Side-chain swaps in a nanobody against corrinoid adenosyltransferase

The target is corrinoid adenosyltransferase: MSIITRRGDDGHTDTMYGGRMPKNSPNVVACGCVDELTSALGMVRVAGVPDEMVEHIATIQKHLISLMGLLSVPEEKREKYLADGYPSLTQEELDWLESIAVEMPTKFEGWVLPGASGHPGAAWLDMARTVCRRAELSAWALGDGASKEACRFLNRLSDILWLWARKLEK

The starting nanobody, numbered sequentially along its chain: QVQLQESGGGLVQAGGSLRLSCAASGSIESIIFVGWYRQAPGKQRELVAVINPVGTNYADSVKGRFTISRDNAKNTVYLQMDSLRPEDTAVYYCNAMWKQRLGQAYWGQGTQVTVSS

A model of the two together, with the target as the first chain:
């Protein structure tokens, strides 16, 4: 079955509440960055990382997909999207994310260049980290348009990806 | 061409049940969300139920009576509607957003549900 369509060929995309917006809008750009992040995390999952880390990444990917829904909504319709009750990131998800970071106290020494250890999972975690930072910046660029929980989630996630990479390099 | 096709509407007595189907062209595993909306004559379209990878949610007016679910093998999302009331009478629409087409939402053509007293 083909999912190829031509509706976006004029440089615009349909929004979920009717109307259209340019594909270069900050909303669509932020969505694309988060989508790229889910793909980079997909590479981590297949790069020889521990099973517990794979489980956390799958959960993170589900939350990132939920975030794409919110980011795809034009600013003037965001209140309606939230009032409609789409399952979304909340403080609960931030608390969960912080709880898995606390499980990783470790000592870090010197400079570590991505890929220097030869561990493919660590290298992909460093890649995912940088993609995550770009996604976070693109979400903050929406100003009041992104929820603070979403931006904080992305910020915290980038720290966790860094820590995980350092852990695997040992 | 991405399309959504609703089915399962009809006439039912109050207290009865219907199951609506939203069949998608393409894999629903790539869908960011599927929502069921309804629109009664002279009223605005309102969300009834939504499903995404992290959960489901329902309008207060249907909680406990309606259930949204997905069947990946049939590429279909369902709305099970129990304990139907005359005020549930509306055209029911599904909408979805695909991961491959971020920001682009798709709507079905709608299916009529009529609940007689």
């Amino acid at each position: 079955m083909s999912i190829i369509t031509r509706r976006g060929d004029d440089g615009h995309t349909d929004t979920m509440y009717g109307g259209r917006m340019p594909k270069n809008s900050p909303n669509v750009v932020a969505c694309g960055c988060v989508d790229e992040l889910t793909s980079a995390l997909g590479m981590v999952r297949v790069a020889g990382v521990p099973d517990e880390m794979v489980e956390h990444i799958a959960t993170i990917q589900k939350h990132l997909i939920s975030l794409m829904g919110l980011l795809s909504v034009p600013e003037e319709k965001r209140e309606k999207y939230l009032a409609d009750g789409y399952p979304s990131l909340t403080q609960e998800e931030l608390d969960w994310l912080e709880s898995i970071a606390v499980e990783m106290p470790t000592k870090f020494e010197g400079w570590v260049l991505p890929g220097a250890s030869g561990h493919p999972g660590a290298a992909w975690l460093d890649m995912a980290r940088t993609v995550c930072r770009r996604a976070e910046l693109s979400a903050w660029a929406l100003g009041d348009g992104a929820s603070k929980e979403a931006c904080r989630f992305l910020n915290r996630l980038s720290d966790i990806l860094w820590l995980w990479a350092r852990k695997l390099e040992k | 061409q991405v399309q959504l096709q609703e089915s399962g509407g009809g006439l039912v007595q109050a207290g009865g049940s219907l199951r609506l189907s939203c069949a998608a062209s393409g894999s629903i595993e790539s869908i960011i969300f599927v929502g069921w909306y309804r629109q009664a004559p002279g009223k605005q379209r309102e969300l009834v139920a939504v499903i995404n990878p992290v959960g489901t949610n329902y309008a207060d007016s249907v909680k406990g009576r309606f259930t949204i679910s997905r069947d990946n093998a049939k590429n279909t999302v369902y709305l099970q509607m129990d304990s139907l009331r005359p005020e549930d009478t509306a055209v029911y629409y599904c909408n979805a957003m695909w991961k491959q087409r971020l920001g682009q939402a798709y709507w079905g053509q709608g299916t009529q549900v009529t609940v007689s007293s």

All structures and outcomes here are computed predictions, not measurements, and real binding may differ.

The first variant changed phenylalanine 33 to tyrosine and glycine 55 to phenylalanine. In CDR1, Phe33 had rested against the target's Met16 and Tyr86, while Gly55 in CDR2 grazed Pro87. The pair was predicted to diminish binding greatly. No reliable complex emerged, so neither the added hydroxyl nor the new ring could be singled out.

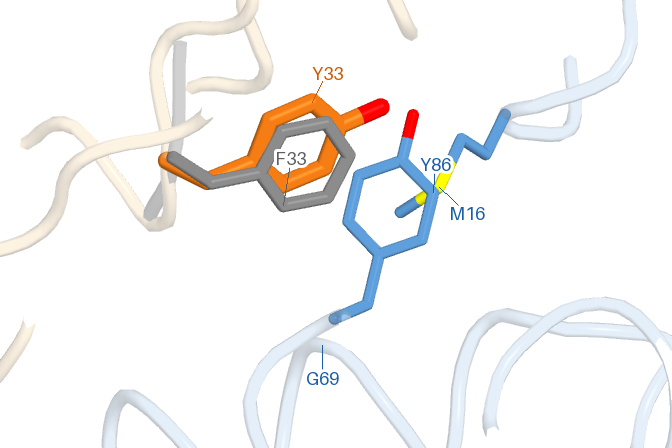
Phenylalanine 33 to tyrosine near the target's Met16 and Tyr86, with the old side chain gray, the new one orange and target residues blue. In every panel, a dashed line is a polar contact in that particular model; only those that persist from model to model count as bonds in the text.

Next came asparagine 52 to leucine and arginine 101 to glutamate. Asn52 in CDR2 and Arg101 in CDR3 had hydrogen-bonded to the target backbone at Pro87 and Ile3, respectively. This was a far poorer predicted binder, with an uncertain placement. Neither replacement side chain can donate a hydrogen bond, which may explain the loss.

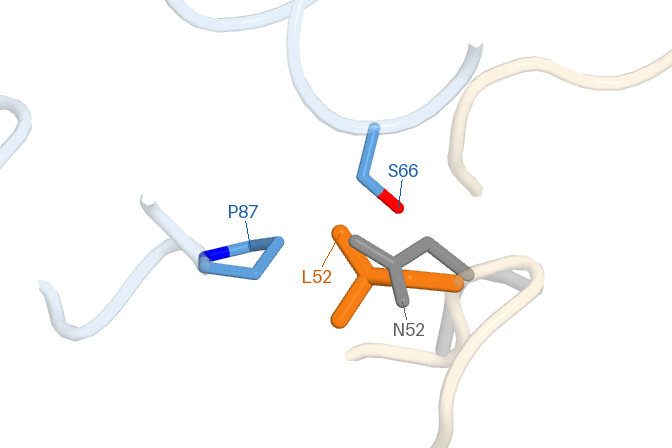
Asparagine 52 to leucine near the target's Ser66 and Pro87.

Threonine 56 to isoleucine was paired with glycine 103 to arginine. Thr56 had brushed the target's Pro87, and Gly103 had lain loosely by Thr13, Asp14, Thr15 and Ser72. Predicted binding was essentially unchanged, and the starting sequence remained the working design. Arg103 reached the target's Val28, Cys31 and Ser72, but the binder's Ala105 left Met16, perhaps offsetting the gain.

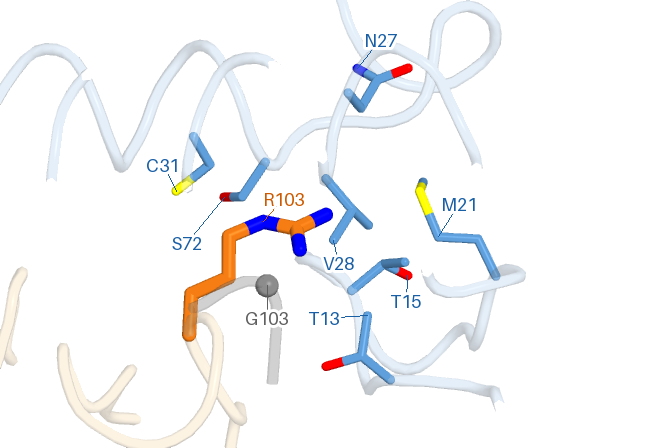
Glycine 103 to arginine near the target's Val28, Cys31 and Ser72.

Another variant took glycine 103 to isoleucine and lysine 99 to methionine. Lys99 had formed a salt bridge with the target's Asp35. The result was expected to be a stronger binder and became the working design. Met99 met the target's Ile65, while Ile103 settled against Thr13, Val28, Cys31 and Ser72 and bonded to Thr13 through its backbone. Together, the greasy side chains apparently outweighed the lost salt bridge.

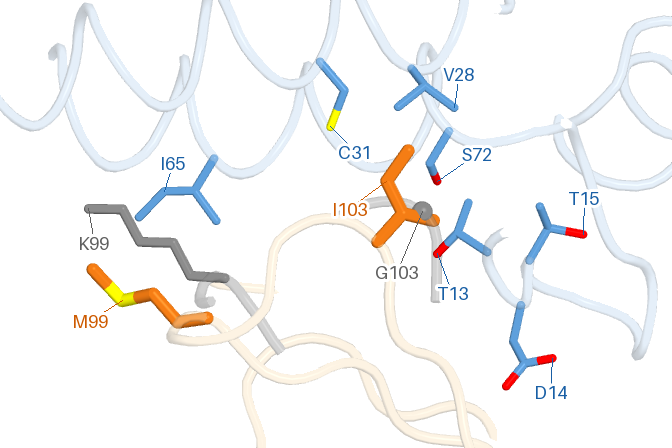
Glycine 103 to isoleucine and lysine 99 to methionine near the target's Thr13, Val28, Cys31 and Ile65.

Glycine 35 to serine, at the edge of the target's Tyr86, was then combined with isoleucine 103 to arginine in that newly filled patch. These swaps were predicted to diminish binding. Ser35 added little, and Arg103 only skimmed the surface that isoleucine had covered. A charged side chain may suit this partly nonpolar spot less well, even though it had been tolerated in place of glycine.

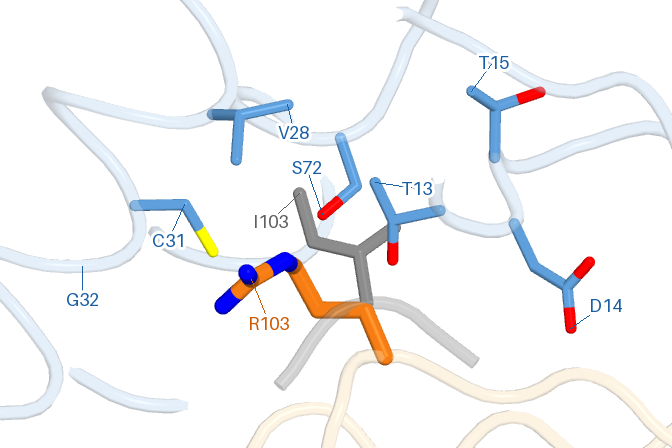
Isoleucine 103 to arginine near the target's Thr13, Val28 and Cys31.

Asparagine 52 to serine came with alanine 105 to phenylalanine. Asn52 had bonded to the target's Pro87 backbone, and Ala105 had lain against Met16. The variant was a poorer predicted binder and could not be placed with confidence. Serine may be too short for asparagine's bond, though this pair alone could not separate the swaps.

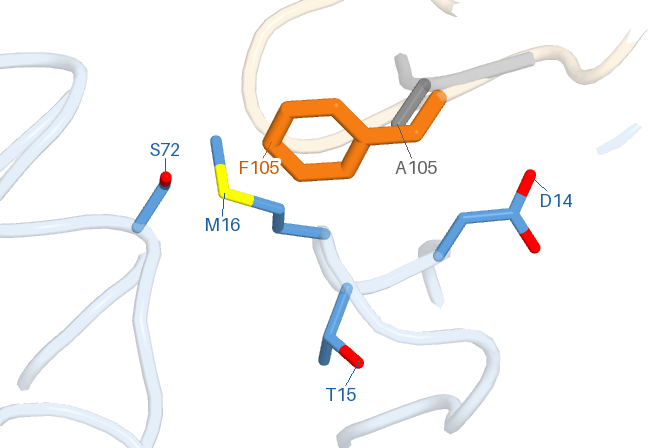
Alanine 105 to phenylalanine near the target's Asp14, Thr15 and Met16.

The next swaps were valine 34 to alanine and glutamine 104 to tyrosine. Val34 had no lasting target contact, and Gln104 had lightly touched Arg7, Thr13 and Asp14. They were predicted to boost binding, and both entered the working design. Tyr104 hydrogen-bonded to the target's Thr5 and leaned on Arg7, while the binder's Trp107 gained a bond to the Tyr17 backbone. A ring with a polar tip plausibly suits this surface, although Ala34 may have contributed indirectly.

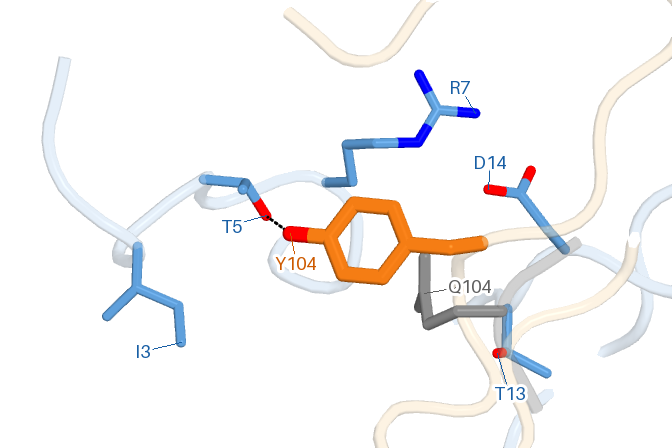
Glutamine 104 to tyrosine near the target's Thr5 and Arg7.

Isoleucine 28 to glycine accompanied valine 54 to leucine. Ile28 had touched the target's Ile3, and Val54 had sat against Lys62, His63 and Pro87. A weaker binder was expected from this pair. Leu54 extended to Ser66 and Ser88, but Gly28 nearly lost Ile3, and the binder's Asn57 lost its bond to the Asp84 backbone. The added reach seemingly failed to cover those losses.

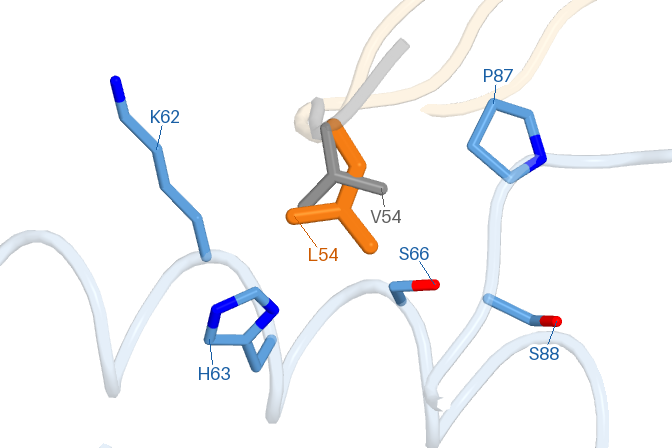
Valine 54 to leucine near the target's Lys62, His63, Ser66 and Pro87.

Then valine 50 went to isoleucine and methionine 97 to arginine. They had rested on the target's Tyr86 and Met16, respectively. Predicted binding fell sharply, leaving no dependable arrangement of the chains. Burying a charge beside Met16 could be costly, as could crowding Tyr86.

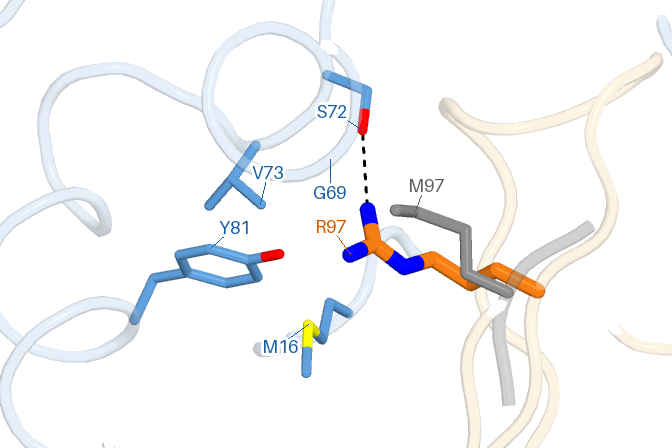
Methionine 97 to arginine near the target's Met16, Ser72 and Tyr81.

Alanine 34 to lysine was tried with methionine 99 to leucine. Ala34 had grazed the target's Tyr86, and Met99 by now lay against Met68. The combination made a poorer predicted binder. Leu99 kept Met68, and Lys34 found no steady partner, while the binder's Asn52 lost a bond to Ser66. Position 34 usually points into a nanobody's core, where lysine might disturb the neighboring loops.

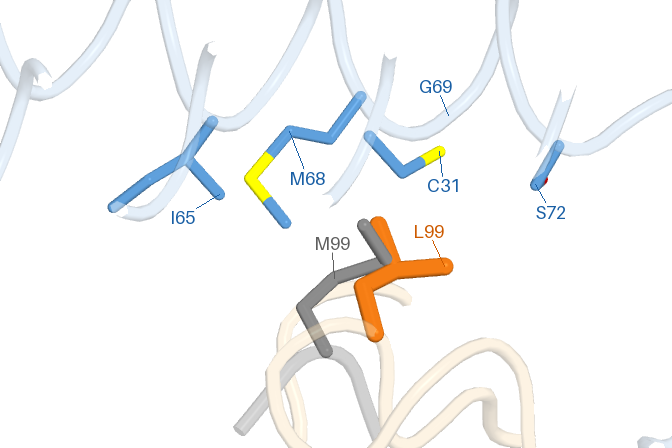
Methionine 99 to leucine near the target's Ile65 and Met68.

Isoleucine 32 to glutamate was joined by alanine 105 to phenylalanine. Ile32 was only brushing the target's Ile65, and Ala105 had faint contact with Asp14, Thr15, Met16 and Gly18. This variant was expected to be a much stronger binder and became the working design. Glu32 pressed against the target's Ile65, Phe105 reached Met1, and the binder's Tyr104 shifted from Arg7 to Asp14. CDR3 seems to have settled into a better fit, though the contacts did not explain the value of a charge at 32.

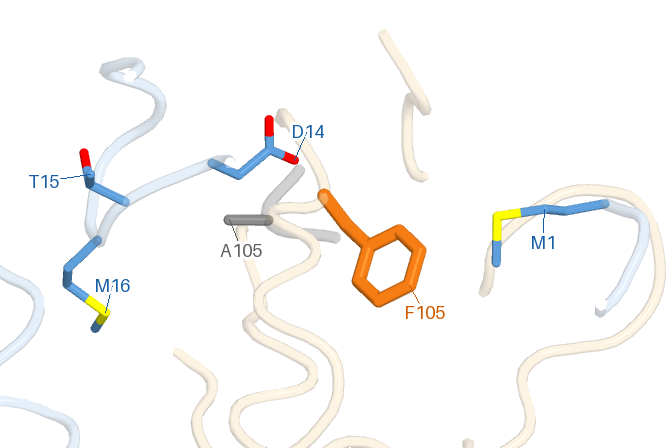
Alanine 105 to phenylalanine near the target's Met1, Asp14 and Met16.

Phenylalanine 33 to tyrosine returned, now with isoleucine 51 to leucine. Phe33 was nestled among the target's Met16, Ile65, Ser66, Gly69 and Tyr86, while Ile51 scarcely reached Tyr86. The swaps were predicted to diminish binding. Tyr33 bonded to Tyr81 and the Ser66 backbone but gave up Ile65. Those bonds may not have repaid the cost of burying a hydroxyl, consistent with the earlier tyrosine variant.

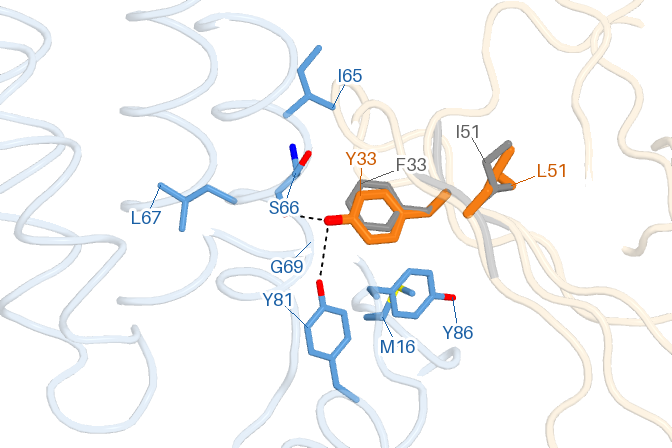
Phenylalanine 33 to tyrosine and isoleucine 51 to leucine near the target's Ser66, Tyr81 and Tyr86.

Glutamate 32 went back to isoleucine alongside asparagine 52 to serine. Glu32 had lain on the target's Ile65, and Asn52 had bonded to Ser66 and the Pro87 backbone while touching Tyr86. The outcome was a far poorer predicted binder. Ser52 made neither bond, and both Ile32 and Phe33 loosened from the target's Ile65. The shorter side chain at 52 probably mattered, although the reversion may share the blame.

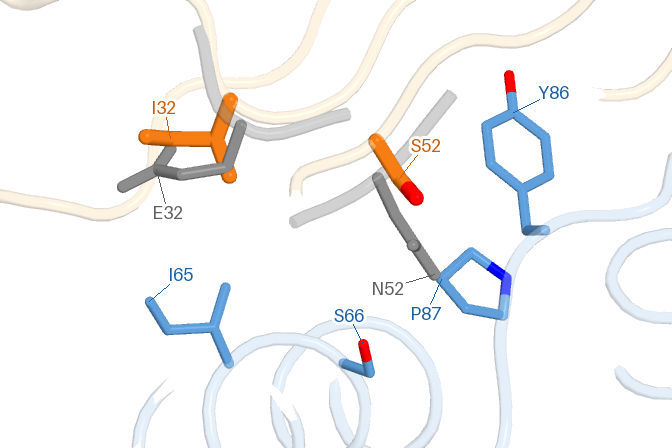
Asparagine 52 to serine and glutamate 32 to isoleucine near the target's Ile65, Ser66 and Pro87.

Phenylalanine 33 to arginine was combined with isoleucine 103 to leucine. Phe33 had filled its pocket by the target's Met16 and Tyr86, whereas Ile103 now only skimmed Arg7 and Asp14. This was expected to be a much weaker binder. Arg33 bonded to Ser72, Tyr81 and the Gly69 backbone but lost Ile65 and Ser66, while Leu103 gained contact with Thr13 and Ser72. A buried charge at 33 was the likelier cause.

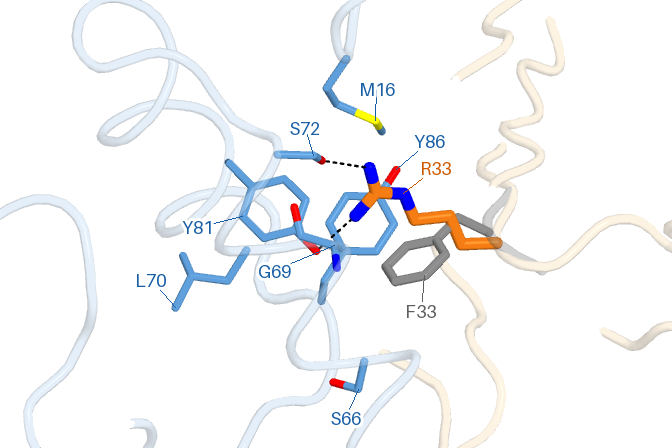
Phenylalanine 33 to arginine near the target's Gly69, Ser72 and Tyr81.

Asparagine 95 to glycine came with arginine 101 to lysine. Asn95 had grazed the target's Tyr17 and Tyr86, and Arg101 had bonded to the Ile3 backbone. Predicted binding declined. Lys101 kept that bond, but Gly95 lost contact, and the binder's Asn52 let go of Ser66 and Tyr86. Glycine may have loosened the base of CDR3, though the contacts left the cause unclear.

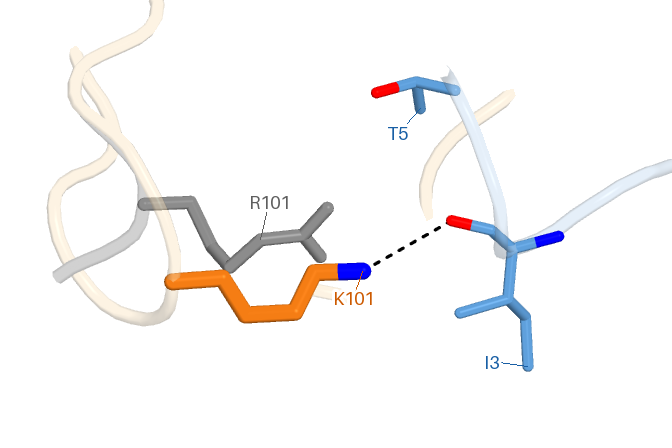
Arginine 101 to lysine near the target's Ile3 and Thr5.

Asparagine 52 to glutamine was paired with methionine 99 to phenylalanine. Asn52 had bridged the target's Ser66 and Pro87, and Met99 had covered Met68 and Gly69. The pair was predicted to diminish binding severely. Gln52 kept the Ser66 bond but lost the one to Pro87. Phe99 reached the target's Ile65, while the binder's Phe33 lost Ile65 and Ser66, suggesting that the larger side chains crowded it.

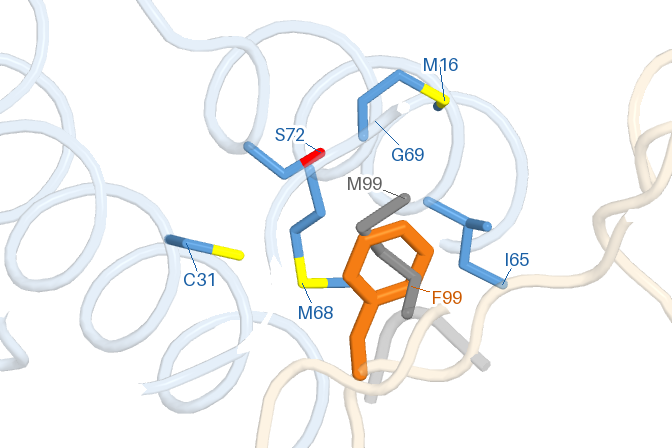
Methionine 99 to phenylalanine near the target's Ile65, Met68 and Gly69.

The best design overall carried Glu32, Ala34, Met99, Ile103, Tyr104 and Phe105. It was a far better predicted binder than the start, with a confidently modelled interface.

Its sequence: QVQLQESGGGLVQAGGSLRLSCAASGSIESIEFAGWYRQAPGKQRELVAVINPVGTNYADSVKGRFTISRDNAKNTVYLQMDSLRPEDTAVYYCNAMWMQRLIYFYWGQGTQVTVSS

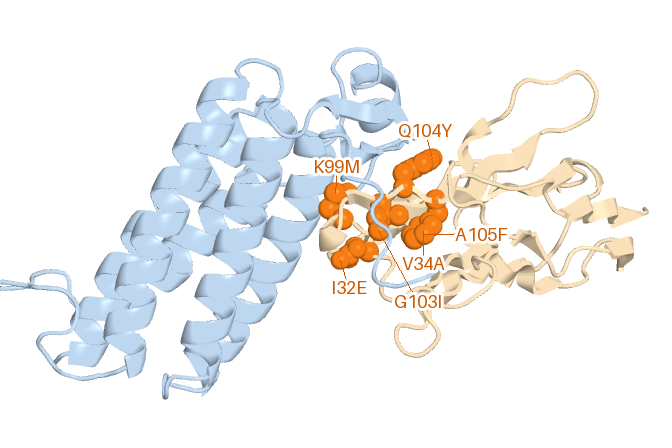
The final complex, with the target pale blue, the binder pale orange and the side chains that differ from the start as orange spheres.

For this target, the predictions favor phenylalanine at binder position 33, between the target's Met16, Ile65 and Tyr86, and asparagine at 52, bonding to Ser66 and the Pro87 backbone. They favor methionines at 97 and 99 against Met16 and Met68, a hydrogen-bond donor such as arginine at 101 for the Ile3 backbone, and isoleucine at 103. Aromatic rings at 104 and 105 suit the target's N-terminal stretch, in company with Glu32 and Ala34. The predictions disfavor polar groups at 33, a positive charge at 34 or 97, and a longer, shorter or nonpolar side chain at 52, even when new contacts appear. Since every swap had a partner, these preferences remain inferences from pairs.